# Mutating a minibinder against the phosphocarrier protein HPr

Our target is the bacterial phosphocarrier protein HPr.

Target sequence: MSLDATFQIKNPHGLHARPGALLVAEAKKFESKITVLNLENNSEPVSAKSLMKIMTLGVKNGHKLQFTADGGDAKEALDAIGKAIDSGLGES

Starting binder sequence: SEEEIERTVLRLERLLRRIFERRRAAVPGGPTEEDEEALDRDYRSLAKKGEAAALAFLRGRMSAREVRRILRPYLKESEVDEFMGIIQ

All structures here are computed, and every effect on binding is a prediction that no experiment has tested.

## Phenylalanine 20 to asparagine

With the starting binder as our reference, we change phenylalanine 20 to asparagine, and predicted affinity is lower. Phe20, on the binder's first helix, rests against the target's Met52. The mutant cannot be placed reliably on HPr, perhaps because a small polar amide is a poor partner for methionine.

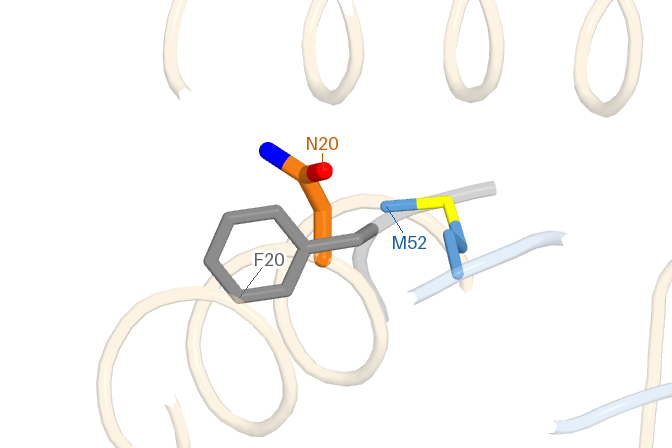
Phenylalanine 20 to asparagine beside Met52, with the old side chain gray, the new one orange and the target blue. Only one of the repeated predictions is pictured each time, with dashes for its possible hydrogen bonds; the discussion ignores those that don't recur across predictions.

## Glutamate 6 to methionine, aspartate 40 to asparagine, tyrosine 43 to phenylalanine

Together, these mutations are expected to hurt. In the reference, Glu6 hydrogen-bonds to target His13. On the binder's second helix, Asp40 hydrogen-bonds to HPr's Ser50 and the backbone of Leu51 and Met52, while Tyr43 lies against its Leu51, Met52 and Met55. The mutant has no dependable pose, and we cannot apportion the blame.

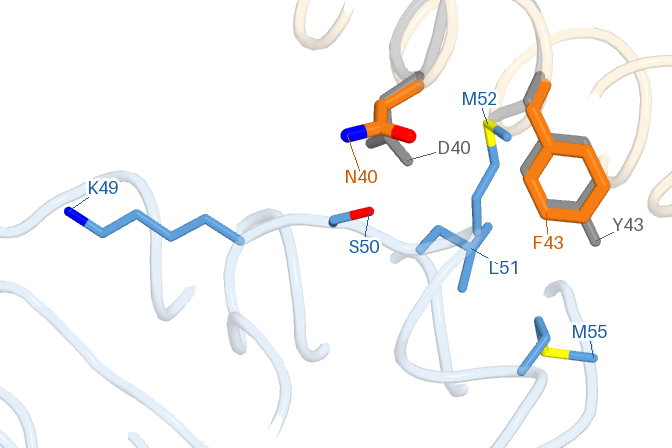
Aspartate 40 to asparagine and tyrosine 43 to phenylalanine, overlaid on the reference pose near target Ser50, Leu51, Met52 and Met55.

## Aspartate 40 to leucine, tyrosine 43 to leucine, arginine 44 to alanine

Computed binding goes down with this set, all on helix 2, and the binder's placement becomes uncertain. Leucine cannot reproduce Asp40's side-chain hydrogen bonds or Tyr43's broad ring. Alanine also lacks the reach of Arg44, which touches target Val24, Lys28 and Leu51. Any of these losses could contribute.

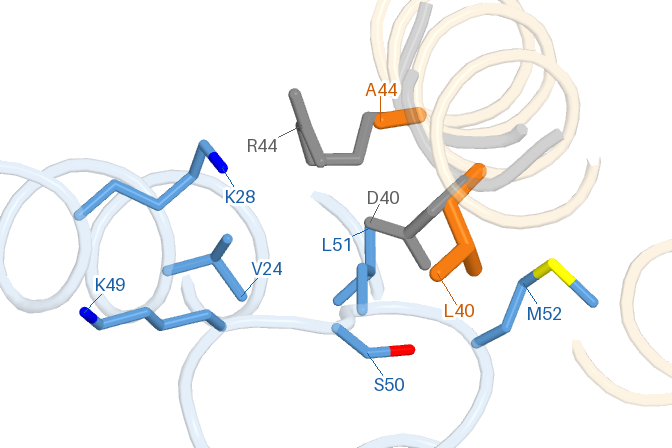
Aspartate 40 to leucine and arginine 44 to alanine, overlaid on the reference pose near target Val24, Lys28, Ser50 and Leu51.

## Leucine 39 to tyrosine

Changing leucine 39 to tyrosine is predicted to be deleterious. This helix 2 leucine only grazes target Met52, yet the mutant yields no convincing complex. The contacts don't explain that, though a bulky ring might disturb the binder's own packing.

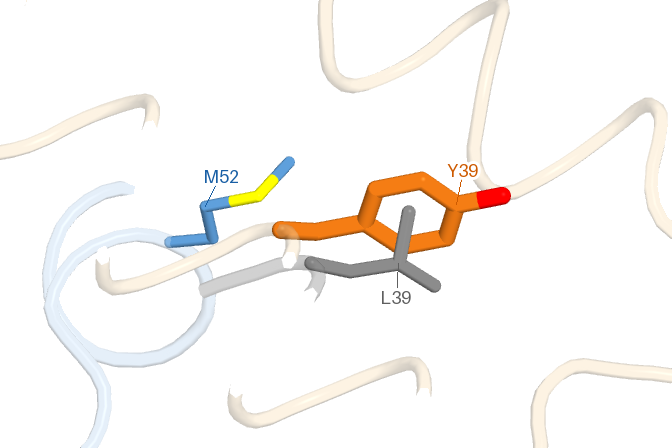
Leucine 39 to tyrosine beside target Met52.

## Glutamate 21 to leucine

Now we change glutamate 21 to leucine, and predicted affinity is higher. The helix 1 glutamate hardly reaches target Met52, whereas leucine settles against Met52, Met55 and Thr56. This largely nonpolar patch plausibly prefers a hydrocarbon to a charge.

The pose also shifts. Binder Leu10, Arg17 and Asp40 gain packing against target His13, Met55 and Leu51, respectively. In exchange, Glu13 loses its hydrogen bond to HPr's Ala17 backbone, Asp40 its bond to Ser50, and Arg44 its contact with Val24. This mutant becomes the reference.

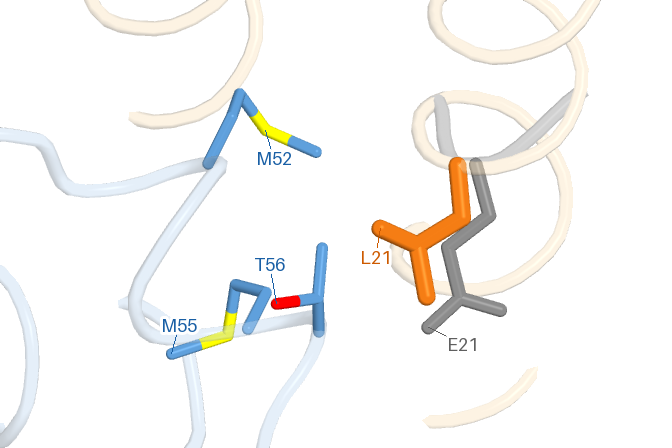
Glutamate 21 to leucine near target Met52, Met55 and Thr56, with the old binder overlaid on the new pose.

## Arginine 24 to tryptophan

Predicted binding is reduced when we change arginine 24 to tryptophan. From helix 1, arginine skims target Met52, Lys53 and Thr56, and tryptophan engages them more fully. Binder Glu36 also gains a hydrogen bond to target Ser50. But Leu21 loses contact with Met52, so the large ring may come at a neighbor's expense.

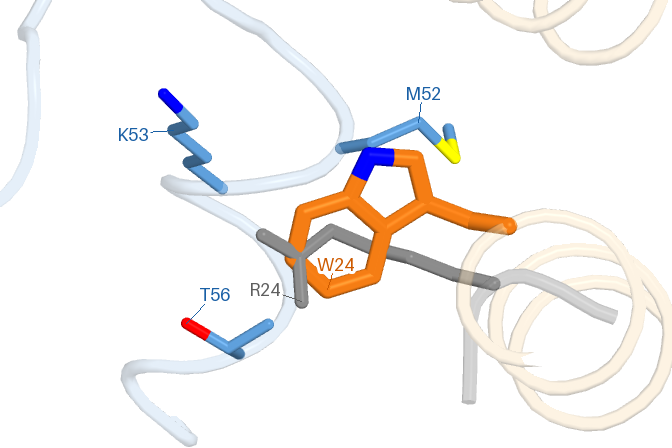
Arginine 24 to tryptophan beside target Met52, Lys53 and Thr56.

## Tyrosine 43 to phenylalanine

On its own, tyrosine 43 to phenylalanine makes predicted affinity far lower. Tyr43 sits against target Ala17, Leu51, Met52 and Met55, and without its hydroxyl we get no trustworthy pose. The hydroxyl therefore seems important, although it shows no hydrogen bond to HPr that would tell us why.

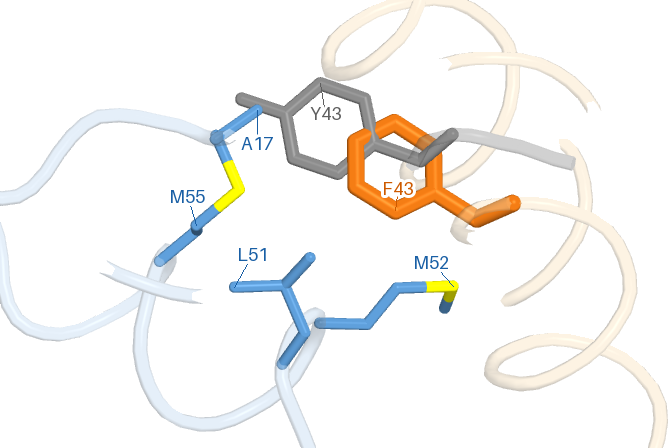
Tyrosine 43 to phenylalanine among target Ala17, Leu51, Met52 and Met55.

## Arginine 44 to threonine

Arginine 44 to threonine is predicted to be roughly neutral. Arginine leans on target Ala21 and Leu51, which the shorter threonine only brushes. That packing apparently adds little overall, and the reference keeps Arg44.

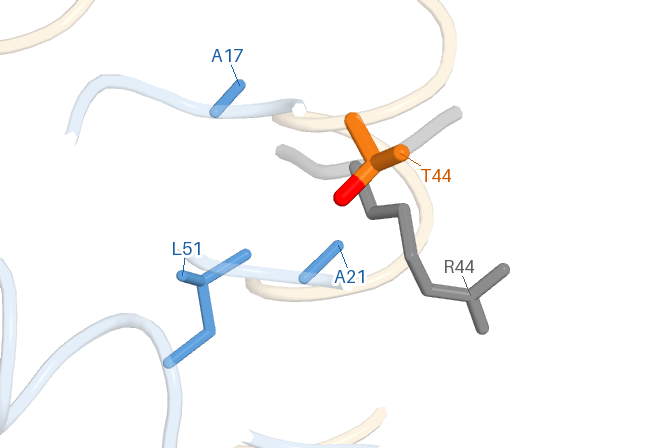
Arginine 44 to threonine near target Ala17, Ala21 and Leu51.

## Glutamate 6 to histidine, arginine 24 to glutamate, tyrosine 43 to methionine

Here computed binding goes down sharply, and no reliable pose emerges. In the reference, Glu6 touches target His13, and Arg24 makes only glancing contacts. Losing Tyr43 from the hydrophobic patch is a natural suspect, given the phenylalanine result, but this mutant doesn't isolate it.

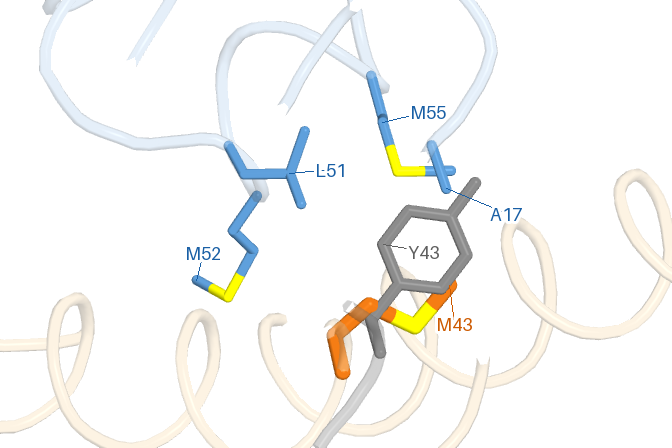
Tyrosine 43 to methionine among target Ala17, Leu51, Met52 and Met55.

## Glutamate 13 to glycine

Changing glutamate 13 to glycine is expected to hurt badly. Glu13, on helix 1, lies against target His16 and hydrogen-bonds to it. Glycine removes that side chain and may also loosen the helix; either could explain why the mutant finds no clear position on HPr.

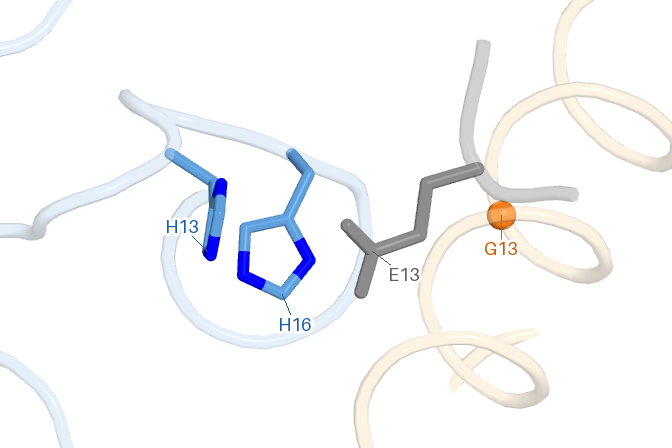
Glutamate 13 to glycine near target His13 and His16.

## Alanine 47 to phenylalanine

With alanine 47 to phenylalanine, predicted binding is greatly reduced. Ala47, on helix 2, just reaches target Ala17, and the mutant's pose is uncertain. A light contact need not mean spare room: the ring probably doesn't fit.

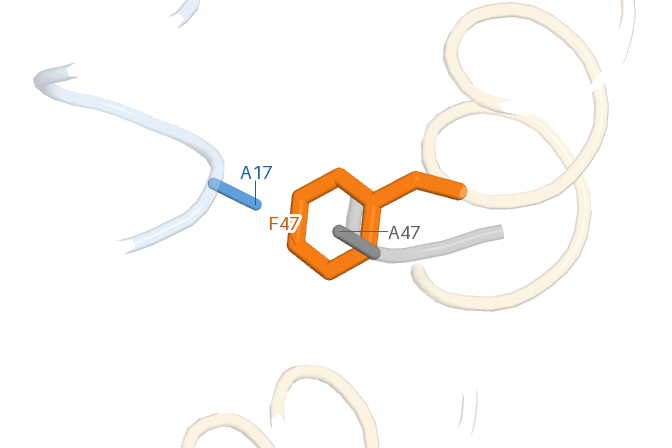
Alanine 47 to phenylalanine beside target Ala17.

## Arginine 17 to valine, glutamate 36 to lysine, aspartate 40 to asparagine

This combination is predicted to be strongly deleterious. In the reference, Arg17 on helix 1 contacts target Met55, Glu36 on helix 2 contacts target Lys53, and Asp40 holds HPr's backbone at Leu51 and Met52. Without a credible mutant complex, we can only infer causes. The new lysine may repel Lys53, and neutral asparagine may accept backbone hydrogen bonds less strongly.

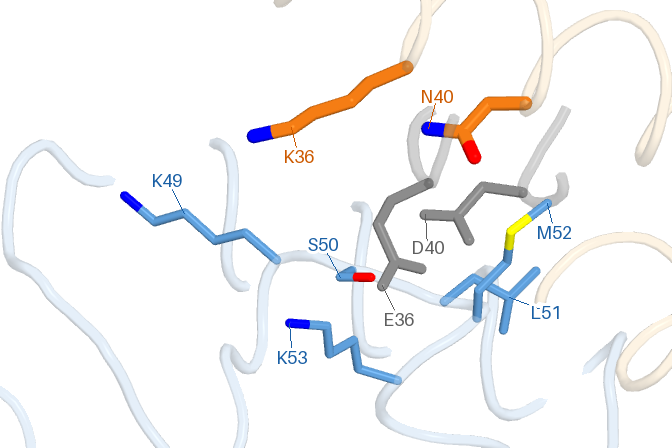
Aspartate 40 to asparagine and glutamate 36 to lysine along target Lys49 through Lys53.

## Leucine 21 to methionine

Next is leucine 21 to methionine, for which predicted affinity is lower. Methionine keeps the contact with target Thr56 but gives up Met52 and Met55. Being hydrophobic is apparently not enough; leucine's branched, less flexible shape may fit better.

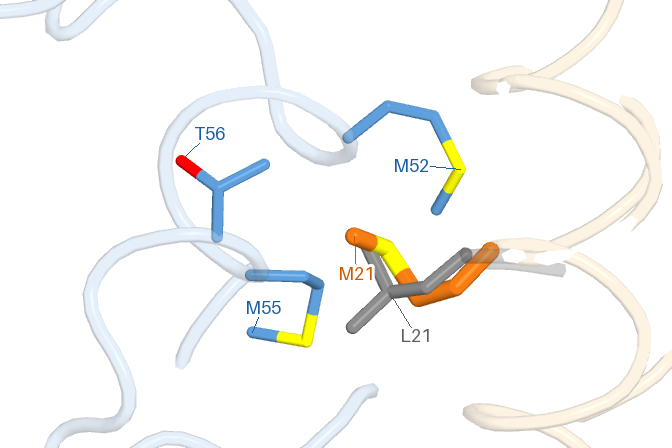
Leucine 21 to methionine near target Met52, Met55 and Thr56.

## Phenylalanine 20 to isoleucine, glutamate 36 to proline, tyrosine 43 to phenylalanine

Computed binding goes down steeply for this mutant, whose placement is unresolved. It alters the binder's Phe20, beside target Met52, and Glu36, beside target Lys53, where proline could distort helix 2. It also includes the Tyr43 mutation that is so costly alone, so we learn little about the other two.

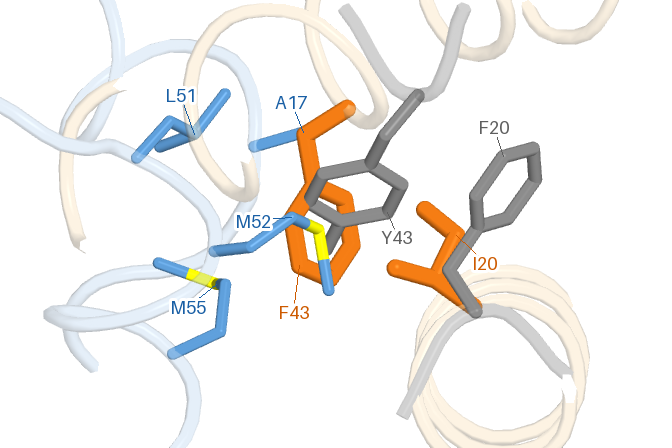
Tyrosine 43 to phenylalanine and phenylalanine 20 to isoleucine, overlaid on the reference pose near target Ala17, Leu51, Met52 and Met55.

## Glutamate 6 to serine, arginine 17 to tryptophan, leucine 39 to isoleucine

Predicted affinity is much lower with these mutations, and the modeled complex is unreliable. Serine may fall short of target His13, tryptophan may crowd the spot where Arg17 meets target Met55, and isoleucine, at the fringe of target Met52, favors a helix less than leucine does. We cannot separate these effects.

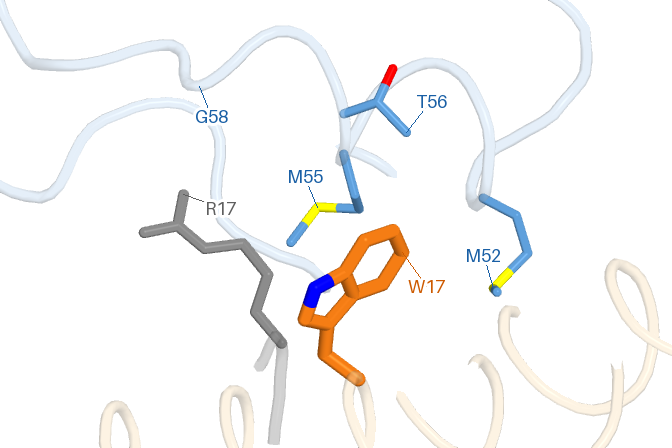
Arginine 17 to tryptophan near target Met52, Met55, Thr56 and Gly58.

## Glutamate 6 to methionine, arginine 17 to leucine, lysine 48 to leucine

Predicted binding is greatly improved with these mutations. Met6 keeps the packing against target His13. Leu17 covers target Thr56 as well as Met55. On helix 2, where Lys48 has no consistent partner, Leu48 meets target Ala17, Arg18 and Ala21. Extra nonpolar coverage probably helps, as may removing a positive charge near Arg18, but the credit belongs to the set.

Elsewhere, binder Glu13 trades its hydrogen bond with target His16 for one to the Ala17 backbone and picks up Met55, while Asp40 regains its bond to target Ser50. Binder Leu10 and Leu21 let go of His13 and Met55, respectively. We carry all three mutations into the new reference.

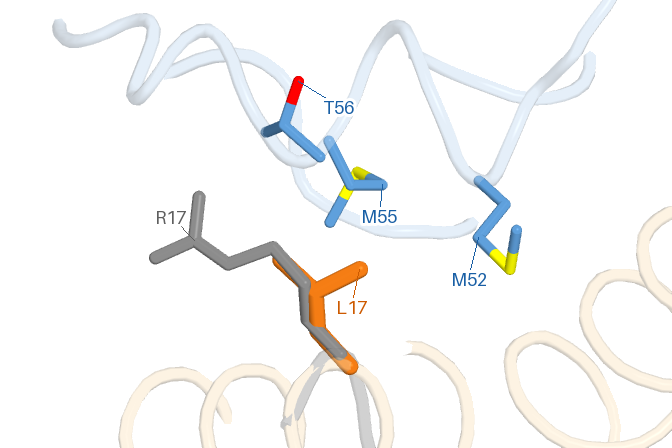
Arginine 17 to leucine near target Met52, Met55 and Thr56, with the old binder overlaid on the new pose.

## Arginine 24 to phenylalanine

Changing arginine 24 to phenylalanine leaves predicted binding essentially unchanged. Arg24 now sits near the like charge of target Lys53, and phenylalanine replaces that pairing with packing against Lys53 and Met52. However, binder Phe20 loses Met52, so gain and loss may cancel. As with tryptophan, a ring here seems to compete with a neighbor. We keep Arg24.

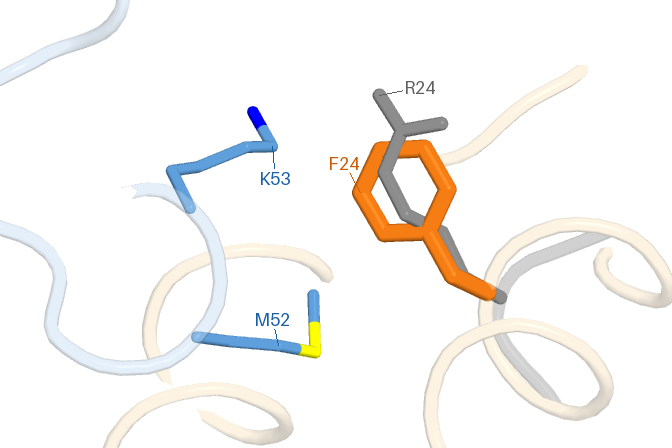
Arginine 24 to phenylalanine beside target Met52 and Lys53.

## Leucine 17 to lysine, phenylalanine 20 to tyrosine, glutamate 51 to aspartate

These mutations are expected to hurt. Lys17 touches target Met52 instead of Met55 and Thr56, while Tyr20 stays on Met52. On helix 2, Glu51 hydrogen-bonds to target His16 and the backbone of Ala17 and Arg18; the shorter Asp51 merely rests against Arg18.

Binder Glu37 gains a salt bridge to target Lys28, and Glu13 a hydrogen bond to His16, but Glu13 also leaves Met55 and Leu21 leaves Thr56. The combined losses appear to outweigh the gains, and the reference stands.

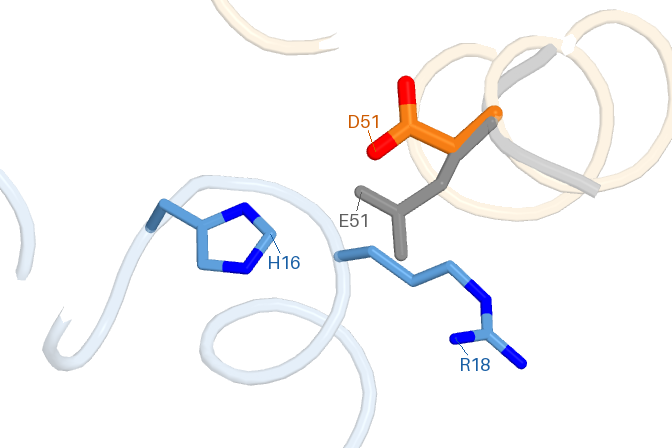
Glutamate 51 to aspartate near target His16 and Arg18, with the old binder overlaid on the new pose.

## The design with Met6, Leu17, Leu21 and Leu48

The best design in the series combines glutamate 6 to methionine, arginine 17 to leucine, glutamate 21 to leucine and lysine 48 to leucine. Its predicted affinity is far higher than the starting binder's, and its interface is modeled with confidence.

Final sequence: SEEEIMRTVLRLERLLLRIFLRRRAAVPGGPTEEDEEALDRDYRSLALKGEAAALAFLRGRMSAREVRRILRPYLKESEVDEFMGIIQ

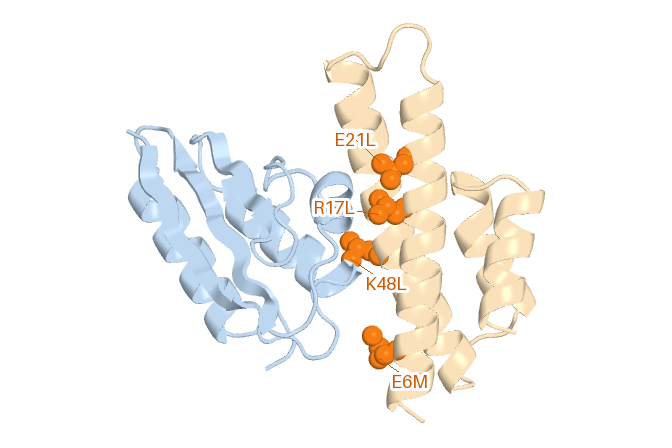
The whole final complex, with HPr pale blue, the binder pale orange and the side chains that differ from the start as orange spheres.

## What HPr wants from a binder

The predictions favor hydrophobic cover over HPr's Leu51, Met52, Met55 and Thr56, supplied by binder Leu17, Phe20, Leu21 and Tyr43. Single mutations support phenylalanine over asparagine at 20, leucine over glutamate or methionine at 21, and tyrosine over phenylalanine at 43. Leu17 is supported as part of a group, with Met6 against target His13 and Leu48 against target Ala17, Arg18 and Ala21.

Around that patch, the favored design uses acidic side chains to hold HPr's backbone: Glu13 at target Ala17, Glu51 at Ala17 and Arg18, and Asp40 at Leu51 and Met52. Of these, only Glu13 is tested alone. Other binder positions are more forgiving, with 44 accepting threonine and 24 accepting phenylalanine.

The predictions argue against glycine at binder position 13, tryptophan at 24, tyrosine at 39 and phenylalanine at 47. They favor moderately sized nonpolar side chains that extend the packing while keeping Tyr43 and the acidic anchors in place.